Designing a minibinder against a cyanobacterial transposase

The surface this binder covers on the IS891/IS1136/IS1341 transposase from Cyanophyceae consists of helices and adjoining loops, with aromatic and aliphatic side chains lying beside polar and charged ones. Nothing here comes from an experiment: structures and binding effects alike are computed.

Target sequence: MLKAFKYRIYPTSEQSVLLAKSFSCARWFDNYALNLTSETYKQTGKGLSRNEIIKLLPSLKKEYEWLSEVPSQVLQQAALNLSSAFLNFFEGRAKYPNFKKKQNRQSIRFPQHCKLKNNVLVLPKIGKVYCQVSRPPEGNLKSVTVSVNPSGEYFVSSLYDDGKDLPQKSTSRLRGSAEITVEA

Starting binder: SKKKEKERERFLAEASMMIAFLKADIEDYEKEGEDSLMSKEEYEQFKKFLKRLKKRKKEKEKQ

This is the structural model for those sequences.
């Protein structure tokens, strides 16, 4: 069963700069991919696949060298997120994808290659970040999402697979696990 | 009414675009398999969604 655990994290000043760059690069590439996909369809009647979008990154990094400063998987996830956004729109779960704007709240997803052990979160390219683990997670770490709130506080939402069957219908505090009462 | 006709035109345009997007990912998987960054489960879901969307588009075109 997949469970999400949210913890407060404390990046260094240098790590905070890299995270801010990662948020900006992900937003830029999301907007680039959305525009390119839409324009390609308008001009040719054809779509762009996830692979076609991701294969643009080497050339884009040559033109926009700052894209190389962030973890590649963060940019690759943007192409996957775009596919999901269109599916969610057509299934009635979301509005048509819009260009992302600067926001006080930002997040990026690391789909793999992360570790969380002994209050240390290891993020690709960012490095080791102190993580306040208030409740030990159970199972295998699948992915993480790093976010920052308007107050400048950083969080990780970590997704774990514990290998157990789905729980019975019961009142649970799963949404309550998003309440970070001890880490402020 | 003009409102209904604009809604129909918008649906047809958006459905056509989504069909093109789905086809691109499906064709990529059929050529490269797991190298396409898509799982077999996602591929099967995309094919089912494509069939359903084509049917909805055809029904809307008849109205």

The binder has 63 residues and meets the target through two helices and the loop between them. Each round makes substitutions in the incumbent, the best design so far, and is judged against it.

Problem: What does L37D + F49L do to the starting binder?

Solution: Predicted affinity falls. The binder's loop residue Leu37 packs against target Asn51 and Ile54, and its second-helix Phe49 against target Leu87 and Phe90. Both substitutions reduce hydrophobic surface, a plausible cost, but the variant has no reliable pose to inspect.

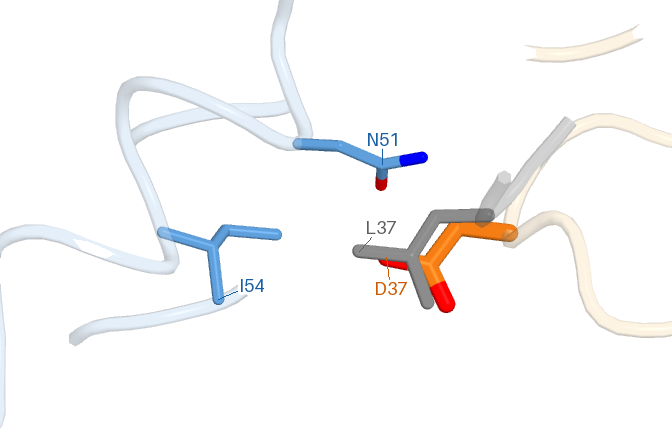
L37D near target Asn51 and Ile54, with the old side chain gray, the new one orange and target residues blue. The close-ups each come from a single predicted structure, whose polar contacts are dashed; the description keeps to bonds found in a majority of the models.

Problem: How does M17N + F46M fare?

Solution: This variant is predicted to bind more weakly, and its placement is uncertain. Met17, on the binder's first helix, lies against target Tyr41 and Tyr96, rings that short, polar asparagine may cover poorly. Binder Phe46, on the second helix, only grazes the target but could share the blame.

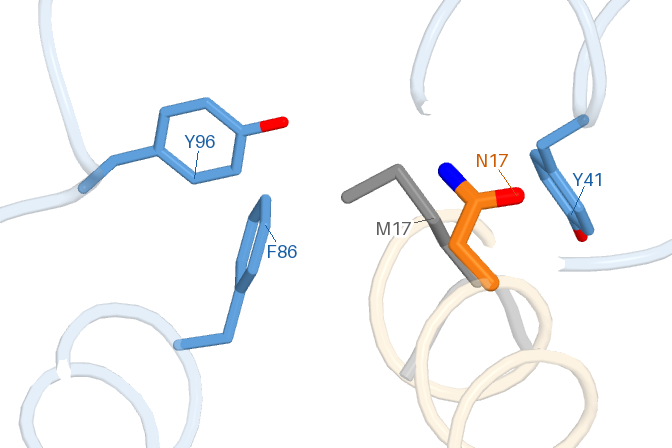
M17N laid onto the earlier design's pose, with target Tyr41, Phe86 and Tyr96.

Problem: What follows from D28L + E42I?

Solution: The pair is predicted to impair binding. The binder's first-helix Asp28 hydrogen-bonds to target Asn51, and its second-helix Glu42 forms a salt bridge with target Arg50. Hydrocarbon side chains can do neither, which may explain the result, though no dependable pose emerges.

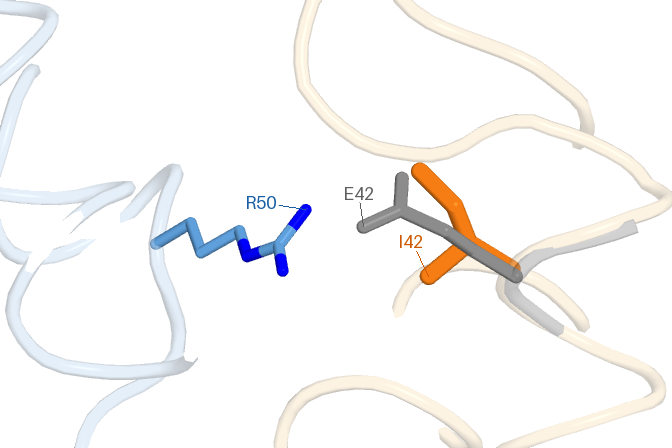
E42I laid onto the earlier design's pose, with target Arg50.

Problem: And E14G alone?

Solution: Predicted affinity drops, with no trustworthy pose. Binder Glu14, on the first helix, rests against target Phe89. Glycine offers no side chain for that ring and may also loosen the helix.

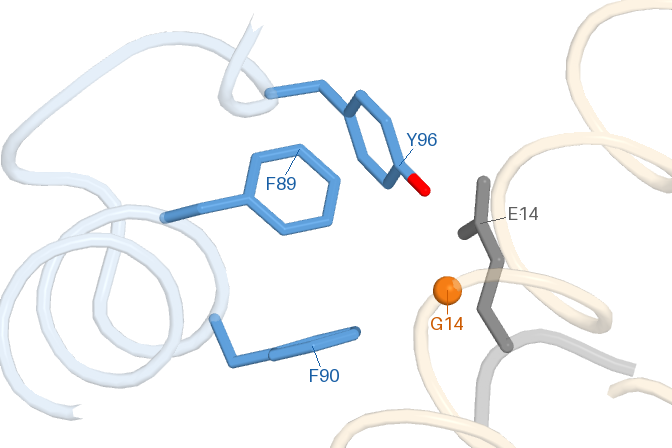
E14G with target Phe89, Phe90 and Tyr96.

Problem: What about D28M + E32Y, both on the first helix?

Solution: Predicted affinity is about the same, so the incumbent stays. Binder Met28 touches target Asn51 without aspartate's hydrogen bond, while Tyr32 finds no steady contact where glutamate had hardly any. That hydrogen bond seems dispensable here.

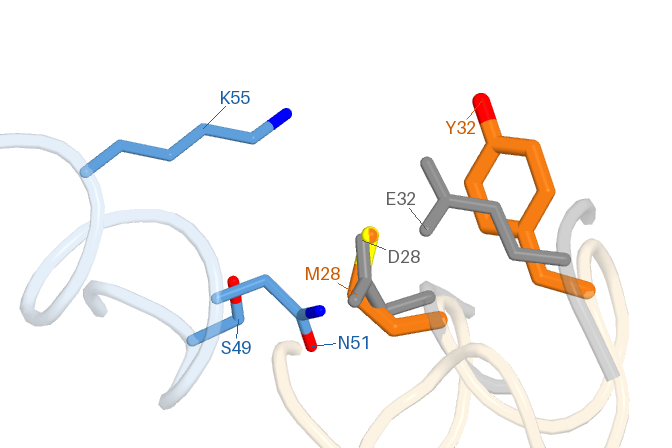
D28M + E32Y with target Ser49, Asn51 and Lys55.

Problem: Where does S16D + D28E lead?

Solution: The design is predicted to bind more weakly. Binder Ser16, on the first helix, merely brushes target Tyr41, and glutamate keeps the charge of binder Asp28. Without a credible pose, the contacts leave this loss unexplained.

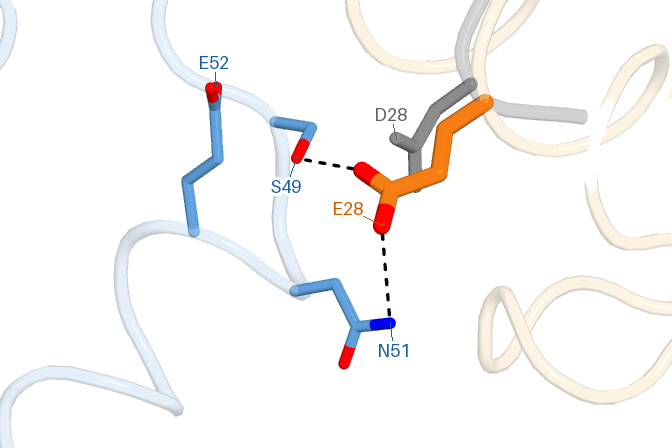
D28E with target Ser49, Asn51 and Glu52.

Problem: What happens with M17F + D28E?

Solution: Predicted binding hardly changes, and the incumbent remains. Binder Phe17 packs on target Thr37, Ser38, Tyr41 and Phe86, giving up methionine's contact with target Tyr96 and the backbone hydrogen bond to Tyr41. Binder Glu28 hydrogen-bonds to target Ser49 and Asn51. Its tolerance here casts suspicion on S16D in the previous round.

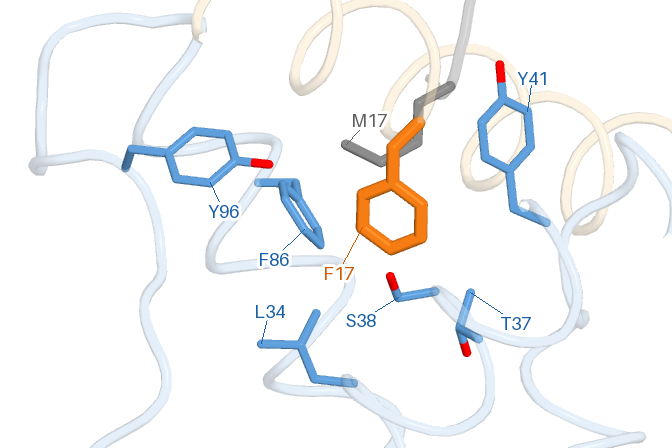
M17F with target residues including Thr37, Ser38, Tyr41 and Phe86.

Problem: How does A20E + E32D compare?

Solution: Predicted affinity declines, and the pose is unresolved. The binder's first-helix Ala20 sits against target Tyr41 and Lys46, where glutamate may be too large. Binder Glu32 scarcely reaches the target, making its shortening a less obvious cause.

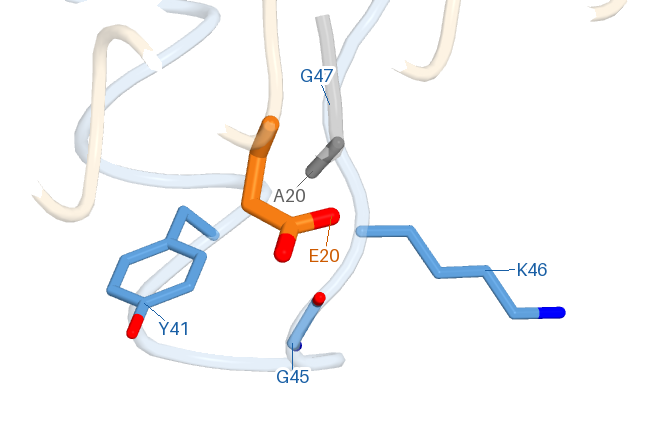
A20E with target Tyr41, Gly45, Lys46 and Gly47.

Problem: What comes of F21Q + L22F, neighbours on the first helix?

Solution: The variant is predicted to bind far more tightly and becomes the incumbent. Binder Gln21 keeps phenylalanine's contacts with target Thr37, Gly47 and Phe86 and adds a hydrogen bond to the backbone of target Leu48. Binder Phe22 packs on target Ser83 and Phe86, where leucine had no steady contact. An amide suits the loop backbone and a ring suits the aromatic patch, so both may contribute.

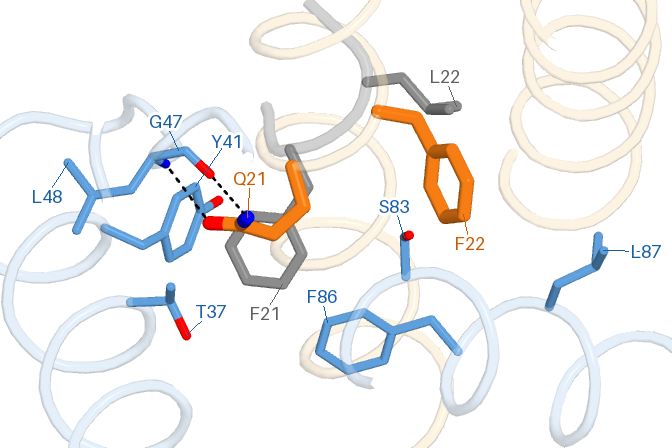
F21Q + L22F with target residues including Thr37, Gly47, Leu48, Ser83 and Phe86.

Problem: What is the effect of A20N + L53V?

Solution: Predicted affinity falls sharply, leaving no reliable pose. Asparagine may crowd the place binder Ala20 fills beside target Tyr41 and Lys46. On the binder's second helix, valine may fall short of target Phe90, which Leu53 reaches.

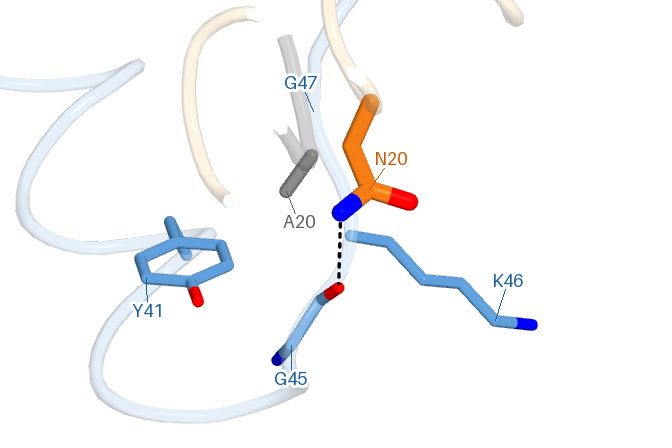
A20N with target Tyr41, Gly45, Lys46 and Gly47.

Problem: How about E42Y + F49L?

Solution: These substitutions are predicted to impair binding severely, and the placement is uncertain. Tyrosine cannot reproduce binder Glu42's salt bridge with target Arg50, and leucine probably covers target Leu87 and Phe90 less well than binder Phe49. Neither position has been varied alone, so the blame stays unassigned.

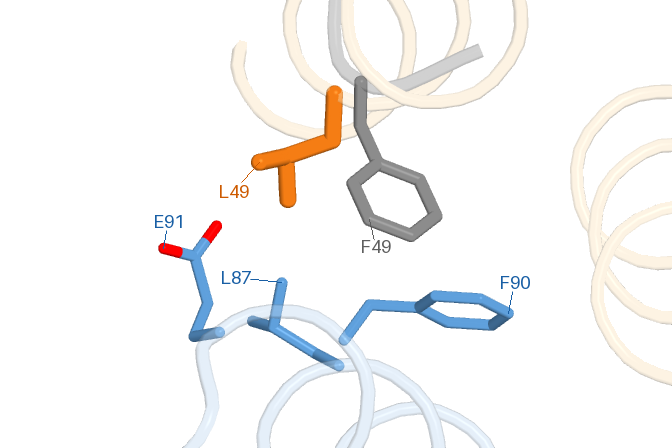
F49L with target Leu87, Phe90 and Glu91.

Problem: What does D25Y do on the first helix?

Solution: It is predicted to improve binding and is carried forward. Binder Asp25 packs on target Ser49 and Arg50 and hydrogen-bonds to the latter's backbone. Tyrosine loses the bond but keeps the packing and extends to target Ser83. Broader coverage apparently outweighs the polar contact.

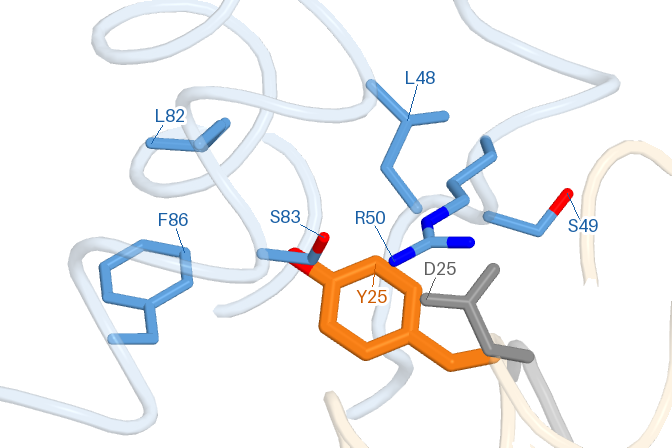
D25Y with target residues including Ser49, Arg50 and Ser83.

Problem: And F22A?

Solution: The variant is predicted to bind much more weakly. In the incumbent, binder Phe22 lies against target Phe86 and Leu87, whereas alanine only skims target Phe90. This lone substitution suggests that the ring's hydrophobic packing is central to the interface.

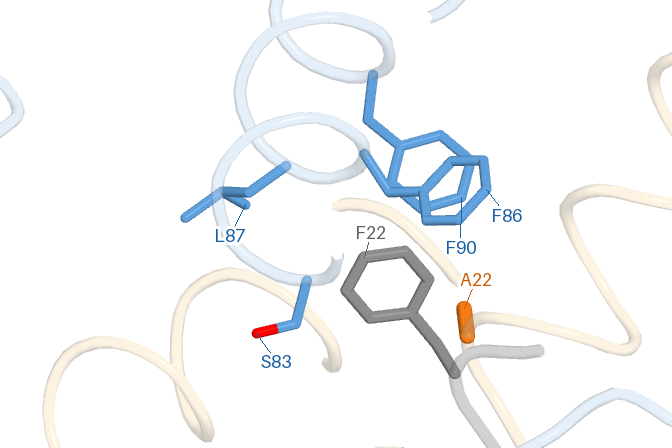
F22A with target Ser83, Phe86, Leu87 and Phe90.

Problem: How does E14Q + M18A fare on the first helix?

Solution: Predicted affinity rises, making this the incumbent. Binder Gln14 retains glutamate's contact with target Phe89 and adds Tyr96. Binder Ala18 keeps methionine's contact with target Phe90 but loses Phe86. A neutral amide may suit these rings better, and alanine may let the helix settle, but the effects cannot be separated.

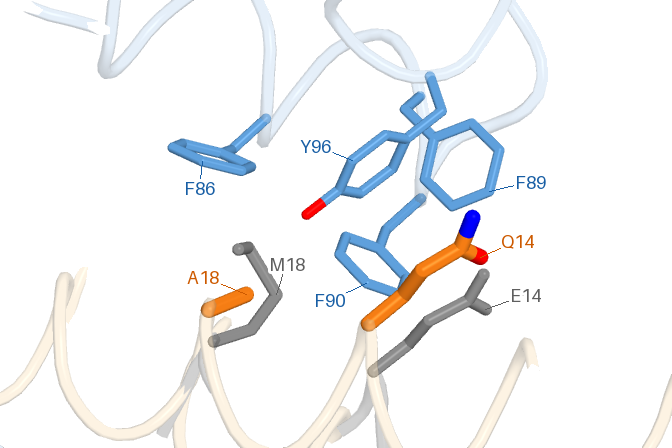
E14Q + M18A with target Phe86, Phe89, Phe90 and Tyr96.

Problem: What results from L37V + F46A?

Solution: Predicted affinity falls steeply. In the binder's loop, valine touches target Arg50 and Asn51 but loses Leu37's packing on target Ile54 and its backbone hydrogen bond to Arg50. Binder Phe46 now packs on target Arg50, Ser83 and Leu87, and alanine holds none of them. Binder Phe22 also loses target Phe86 and Leu87, suggesting a wider disturbance.

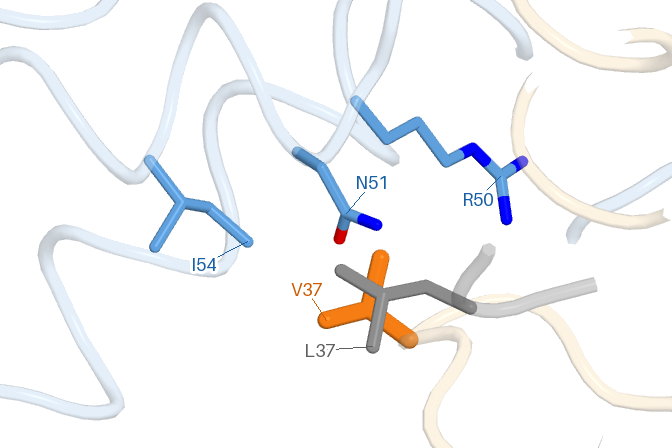
L37V with target Arg50, Asn51 and Ile54.

The best design carries E14Q + M18A + F21Q + L22F + D25Y and is predicted to bind far more tightly than the start, with a confidently modelled interface.

Final binder: SKKKEKERERFLAQASMAIAQFKAYIEDYEKEGEDSLMSKEEYEQFKKFLKRLKKRKKEKEKQ

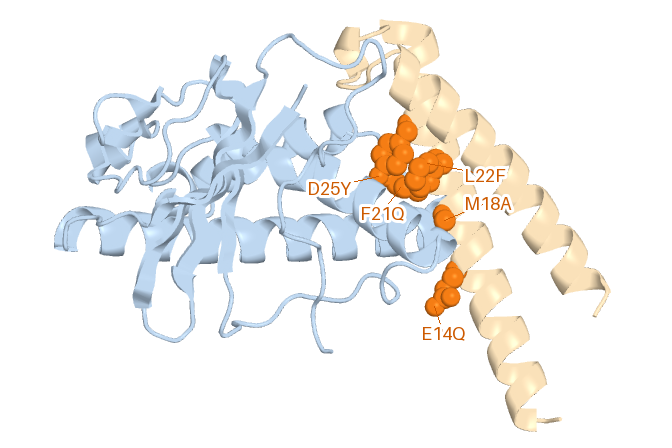
The whole final complex, target pale blue and binder pale orange, with side chains that differ from the start as orange spheres.

What does this target want from a binder? The predictions favor hydrophobic cover for target Phe86, Leu87 and Phe90, supplied by binder Phe22, Phe46, Phe49 and Leu53, together with binder Tyr25 spanning target Ser49, Arg50 and Ser83. Single substitutions support the rings at binder positions 22 and 25 most directly. On evidence from pairs, the predictions also favor binder Gln21 for the target's loop backbone, Gln14 beside target Phe89 and Tyr96, alanines at binder positions 18 and 20, Leu37 against target Ile54, and Glu42 opposite target Arg50. Binder position 17 appears to accept methionine or phenylalanine, and position 28 is fairly permissive. The predictions discourage glycine at binder position 14 and alanine at 22 and, less certainly, larger polar residues at 20, losing the charge at 42, or shrinking the hydrophobic side chains at 37, 46, 49 and 53.